# Substitutions in a nanobody against primosomal replication protein N

A proline sits in a surface loop of the target, primosomal replication protein N from Sutterella. That loop, a second loop and nearby strands form the site for the nanobody (VHH) studied here. Every structure and binding outcome below comes from computation rather than experiment.

Target sequence: MNLIEISGTLTSKEEVRYTPAGIPVFEGVFHHRSELTEANRIRKLEYDFPAIAFGALAESLNKAQMGQDVNIRGFLAPRSMKSSKLIVHITELN

Starting binder: EVQLVESGGGLVQPGRSLTLSCAASGFTFSDYDMGWYRQAPGKQRELVAAIRGGSTRYADSVKGRFTISRDNAKNSIYLQMNSLRPEDTALYYCAAAHPDDLLDYYWGQGTQVTVSS

Backbone model:
């Protein structure tokens, strides 16, 4: 099972680009802010996270306005096989 | 060892044509998606034309002027560039991607196209 759900505000995005198959690609950064309980303490979370998407979802995100709030569903994986840093791979927006 | 070798670049006058070639080796050619990208000084590398099987896609700026083609028997792709303009001046790269690798591509060294009077 590799499924995540996280909210964010779009703060930056790369210019529109395409794979050698012609598939649209979205790469961007979202700002997350929340409060949650961990070890019976309230934690205030605030950080940026990078995310990617492909295809029709990427087309939508490439047209999104900066500052747009979204709820993201997706999974965690490296950007590519050459990286060990996990990023969000977006599969669904609400 | 994967190799992509571009050729056919050069200096041409506006309105003229060029054909770029990319010879590939080191992978099963028919299994890979292939494309031409270009990078002008100070700009981000951009997709010019893509080919998967028989399906093609073009950047809006080159549509109707450029044609990508693929010859699996020669392990090669080509870019026919007609009606060249000064803004087409760039280093042109051949790229190959396995369908399972959406972000990691193999690249050639590039071939320079310069369109100038």

Numbering is sequential along each chain, not by an antibody scheme. Initially, the binder's Asp33, Tyr37, Ala50, Ala97 and Tyr105 surround the target's proline, Pro20, while CDR3 extends to target Phe54 and the loop from Arg79 to Lys82. Each trial alters the best design so far, the incumbent, and is judged against it.

## Trial 1: Leu102 to Met

Leu102 to Met is classified as enhancing predicted affinity. This CDR3 leucine rests against target Phe54. Methionine keeps that contact and also reaches target Ile23, suggesting that a longer, flexible nonpolar chain fits better. The variant becomes the incumbent.

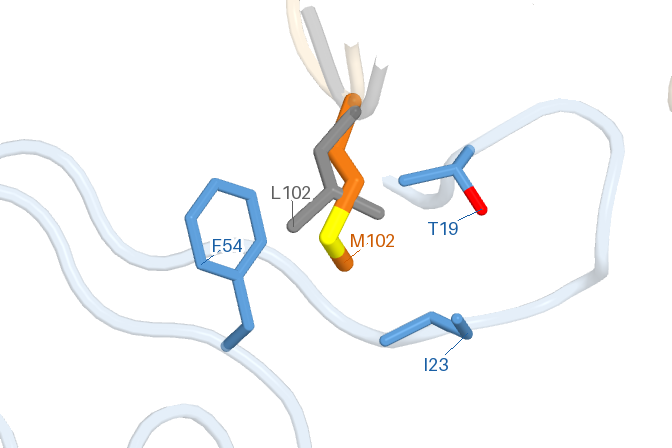
Leu102 to Met, with the old side chain gray, the new one orange, and target Thr19, Ile23 and Phe54 blue. Each close-up shows one of several predicted models, with close polar atoms joined by dashes; the text goes by what most predictions agree on, which may be fewer bonds.

## Trial 2: Arg57 to Tyr and Met102 to Glu

If Arg57 to Tyr and Met102 to Glu are introduced, binding is predicted to weaken. In CDR2, tyrosine gains contact with target Tyr18 but loses arginine's hydrogen bond to the target's Gly22 backbone. Glutamate trades target Ile23 and Phe54 for a hydrogen bond to Thr19. Either substitution could be responsible, and neither is kept.

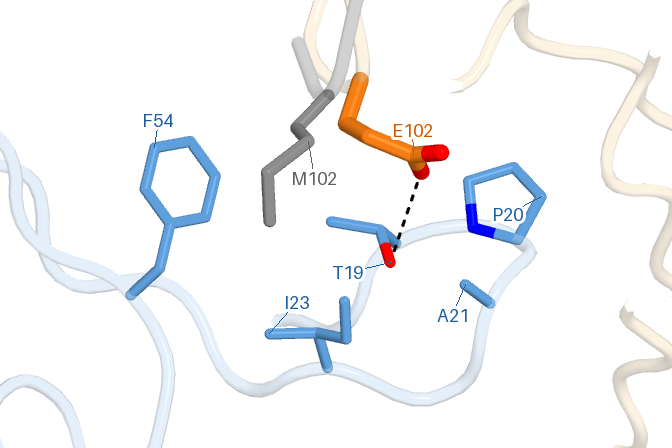
Met102 to Glu, beside target Thr19, Ile23 and Phe54.

## Trial 3: Arg57 to Leu

Arg57 to Leu seems to diminish modelled affinity. Leucine still touches target Gly22, but the backbone hydrogen bond disappears, as does the positive charge. A new salt bridge between binder Asp104 and target Arg79 apparently does not compensate. Arginine stays.

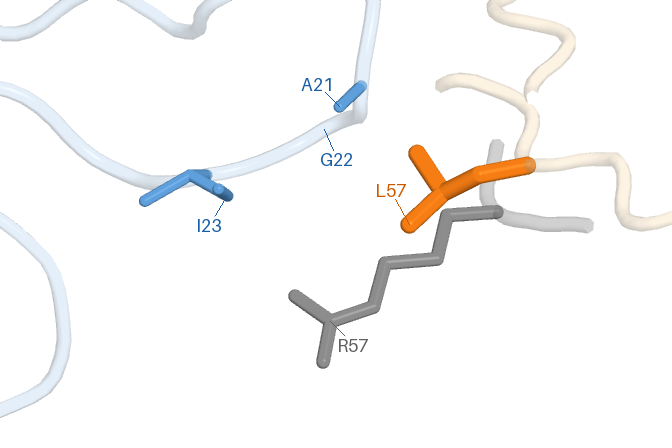
Arg57 to Leu, near target Ala21, Gly22 and Ile23.

## Trial 4: Asp33 to Asn

Asp33 to Asn is a large predicted loss for binding. The CDR1 aspartate lies against target Pro20 and Ala21, whereas the variant cannot be placed reliably and is dropped. The side chains are similar in size, so charge may matter, though the contacts do not show why.

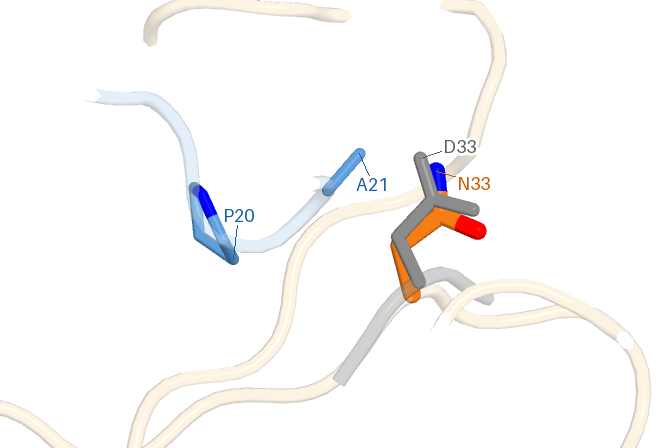
Asp33 to Asn, with target Pro20 and Ala21.

## Trial 5: Leu103 to Asp

Changing Leu103 to Asp is expected to make binding much weaker. This CDR3 leucine lies against target Ile52, Phe54 and Arg79. Aspartate retains only Phe54 and forms a salt bridge with target Arg17, but approaches the target's negative Glu27. Binder Met102 also loses target Ile23. Repulsion and lost packing probably outweigh the bridge, and leucine stays.

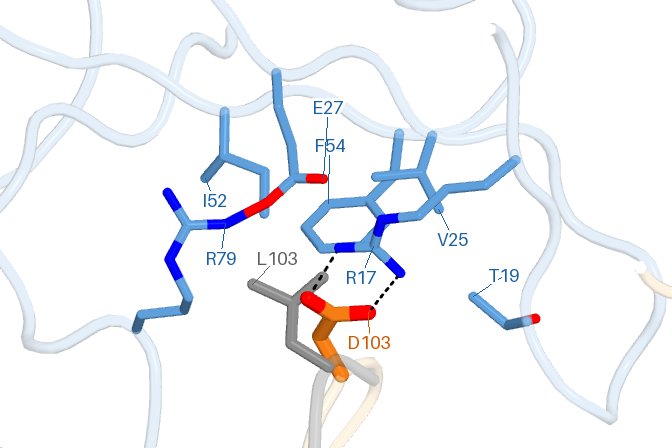
Leu103 to Asp, among target Arg17, Glu27, Ile52, Phe54 and Arg79.

## Trial 6: Ala97 to Trp

With Ala97 to Trp included, the binder is predicted to fall far behind the incumbent. This CDR3 alanine directly meets target Pro20, and the variant yields no dependable binding geometry. There is probably no room for an indole ring. Alanine is retained.

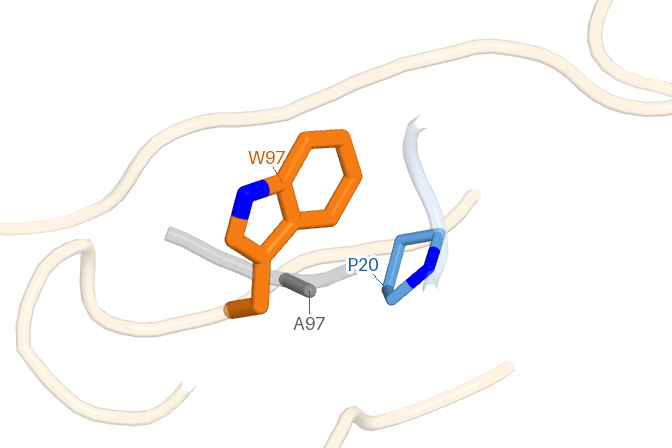
Ala97 to Trp, with target Pro20.

## Trial 7: Asp104 to Glu

Asp104 to Glu is classified as neutral for predicted affinity. In CDR3, aspartate touches target Ser80 and Lys82; the longer glutamate hydrogen-bonds to the first and forms a salt bridge with the second. Neighbouring binder residues gain contacts, but Met102 loses target Ile23. New polar bonds need not bring a net gain, and aspartate remains.

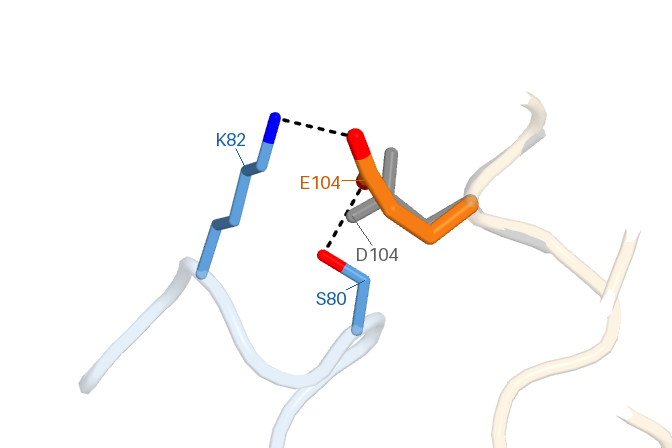
Asp104 to Glu, beside target Ser80 and Lys82.

## Trial 8: Met102 to Val

If Met102 to Val is introduced, binding is expected to weaken. Valine keeps target Phe54 but touches Thr19 in place of Ile23. Its short, branched chain may follow this surface less well. Methionine stays.

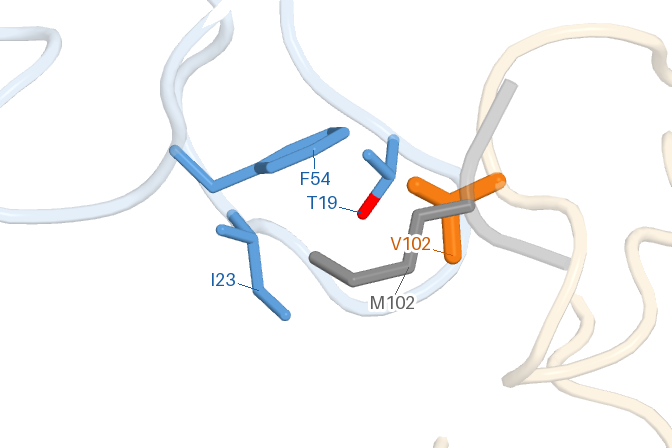
Met102 to Val, near target Thr19, Ile23 and Phe54.

## Trial 9: Leu103 to Tyr

Leu103 to Tyr seems to reduce computed affinity. Tyrosine keeps leucine's partners, adds target Ser80 and hydrogen-bonds to target His89. However, binder Arg52 loses target Ala21, and binder Met102 loses target Ile23. Accommodating the ring may disturb the wider interface, and it is not kept.

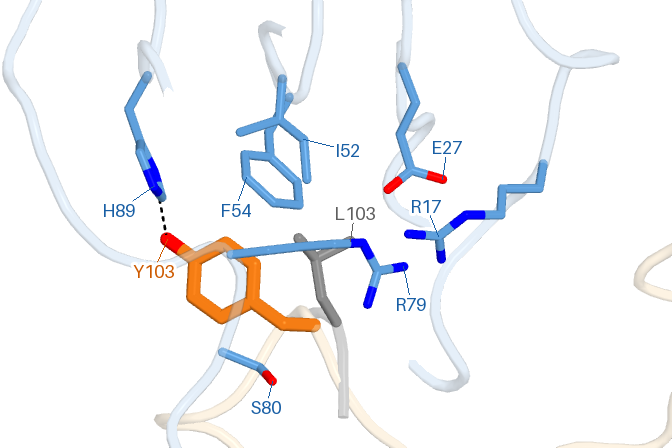
Leu103 to Tyr, among target Ile52, Phe54, Arg79, Ser80 and His89.

## Trial 10: Asp33 to Ile

Asp33 to Ile is a large loss for predicted binding. Aspartate's fit against target Pro20 and Ala21 gives way to an uncertain placement of the binder. Like the amide, a nonpolar chain apparently cannot stand in for the carboxylate, so the incumbent is unchanged.

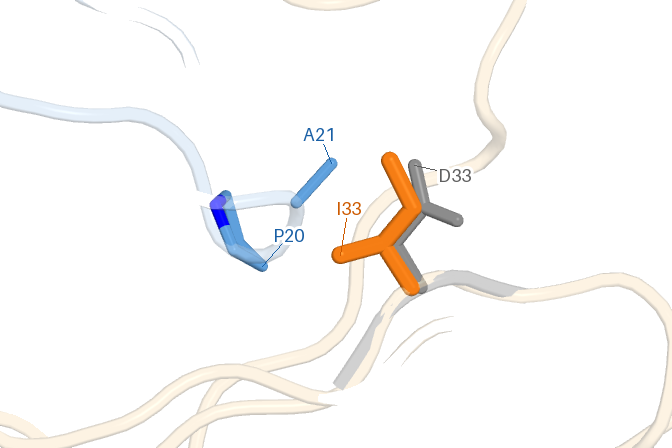
Asp33 to Ile, with the variant superimposed on the earlier design's pose beside target Pro20 and Ala21.

## Trial 11: Arg57 to Lys and Asp104 to Asn

Adding Arg57 to Lys and Asp104 to Asn is expected to tighten binding. Lysine keeps the positive charge and the contact with target Gly22, without the backbone hydrogen bond. Asparagine leaves target Ser80 and hydrogen-bonds to Lys82.

Elsewhere, binder Asp101 gains target Ser80 and a hydrogen bond to the Met81 backbone, and binder Leu103 gains target Val25. The binder's Met102 and Tyr105 lose target Ile23 and Thr19, respectively. The same gains accompany the neutral Asp104 to Glu, so they are an incomplete explanation. Both substitutions enter the incumbent, and neither can be credited alone.

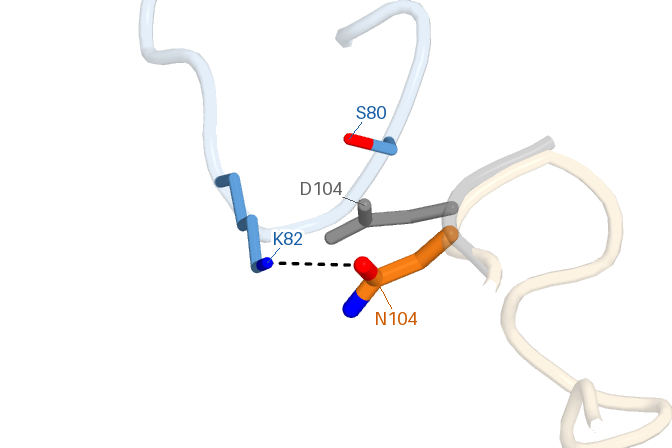
Asp104 to Asn, beside target Ser80 and Lys82.

## Trial 12: Asp33 to Ile and Ala95 to Met

As long as Asp33 to Ile and Ala95 to Met are included, the binder is predicted to underperform the incumbent by far. Aspartate contacts target Pro20 and Ala21, while the alanine, at the base of CDR3, only grazes Pro20. The variant has no reliable placement and is discarded. Isoleucine alone has a similar effect, so methionine's contribution is unknown.

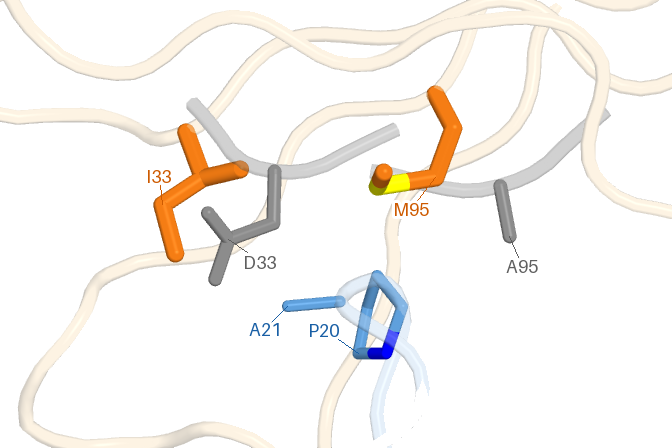
Asp33 to Ile and Ala95 to Met, with target Pro20 and Ala21.

## Trial 13: Met102 to Ser

Met102 to Ser is classified as reducing predicted affinity. Methionine rests on target Phe54, whereas serine merely brushes Phe54 and Thr19. A small polar group probably covers the aromatic ring poorly. Methionine is retained.

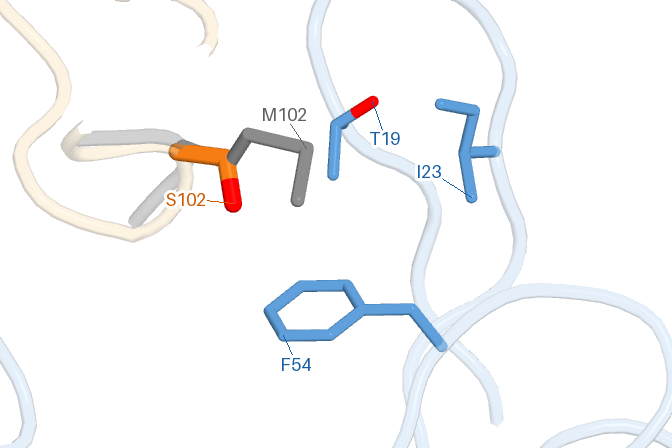
Met102 to Ser, near target Thr19, Ile23 and Phe54.

## Trial 14: Lys57 to Thr

If Lys57 to Thr is introduced, modelled binding weakens. Both residues touch target Gly22, and binder Ala50 even gains target Pro20, so the contacts do not explain the result. Together with the leucine trial, it suggests a preference for a long, positive side chain. Lysine stays.

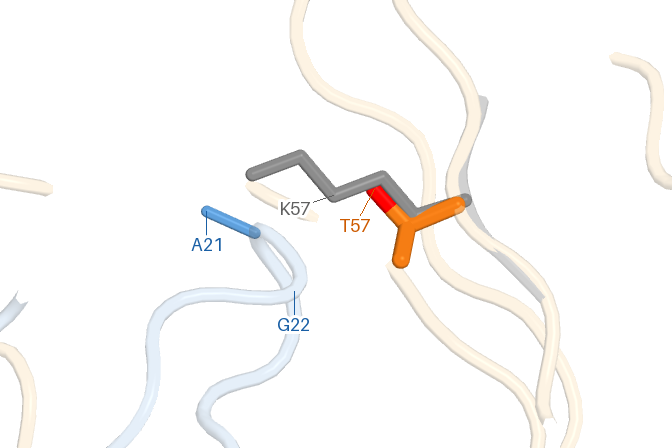
Lys57 to Thr, beside target Ala21 and Gly22.

## Trial 15: Tyr105 to Val

Tyr105 to Val seems to enhance predicted affinity. Valine preserves this CDR3 position's contact with target Pro20, and binder Met102 gains target Thr19. Removing the bulky ring may let CDR3 settle more comfortably against the target loop. This variant becomes the incumbent.

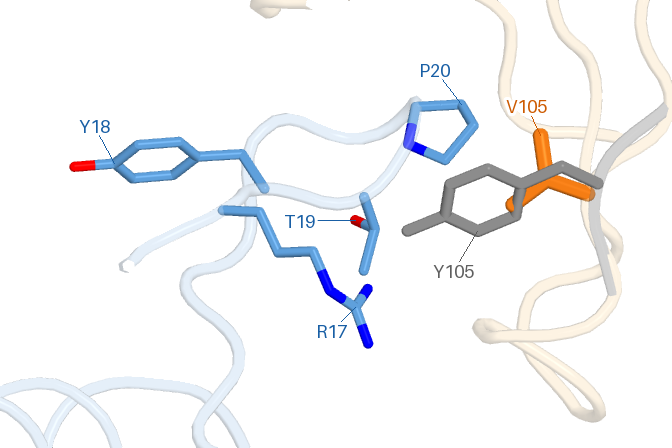
Tyr105 to Val, alongside target Arg17, Tyr18, Thr19 and Pro20.

## Trial 16: Asp101 to Val

Asp101 to Val is a large predicted loss for binding. This CDR3 aspartate touches target Ser80 and Met81 and hydrogen-bonds to the latter's backbone. Valine's side chain cannot form that bond, which may be why no trustworthy complex emerges. Aspartate is kept.

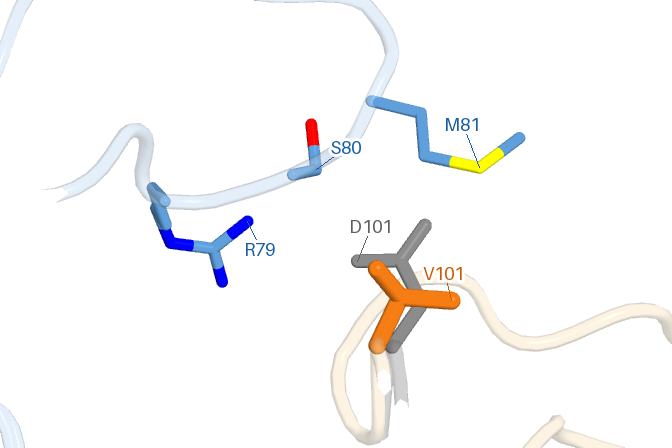
Asp101 to Val, with target Arg79, Ser80 and Met81.

## Leu102 to Met, Arg57 to Lys, Asp104 to Asn and Tyr105 to Val together

The best design overall, from trial 15, carries these four substitutions. Its predicted binding is far better than the starting design's, and its interface is modelled with confidence.

Final binder: EVQLVESGGGLVQPGRSLTLSCAASGFTFSDYDMGWYRQAPGKQRELVAAIRGGSTKYADSVKGRFTISRDNAKNSIYLQMNSLRPEDTALYYCAAAHPDDMLNVYWGQGTQVTVSS

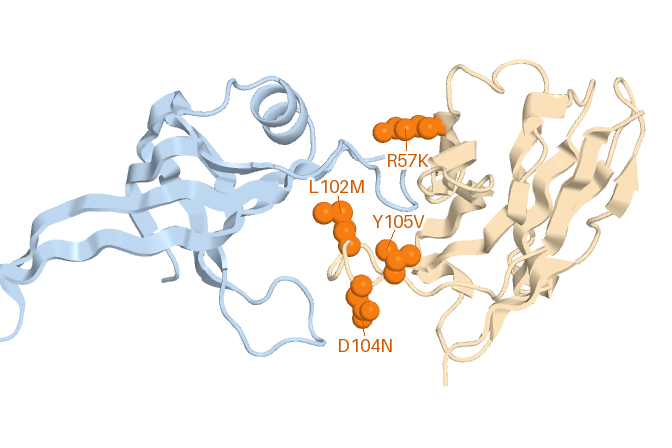
The final complex, with the target pale blue, the binder pale orange and the side chains that differ from the start as orange spheres.

## What this target wants from a binder

The predictions favor a close fit around target Pro20, using the binder's aspartate at 33, a small alanine at 97 and valine rather than tyrosine at 105. Beside target Gly22, they favor a long, positive residue at binder position 57. The framework's Tyr37, Gln44 and Leu47 also contact the target, but are untested.

At target Phe54, the preference is for nonpolar binder side chains, with flexible methionine at 102 and leucine at 103. Along the target's Ser80 to Lys82 stretch, it is for binder Asp101 as a hydrogen-bond acceptor, while position 104 accommodates aspartate, glutamate or asparagine, the last tested only alongside Lys57.

The predictions argue against replacing the binder's Asp33 or Asp101, adding bulk at 97, shortening 102, removing the charge at 57, or putting an acid or aromatic ring at 103, even when the substitution offers a new hydrogen bond or salt bridge.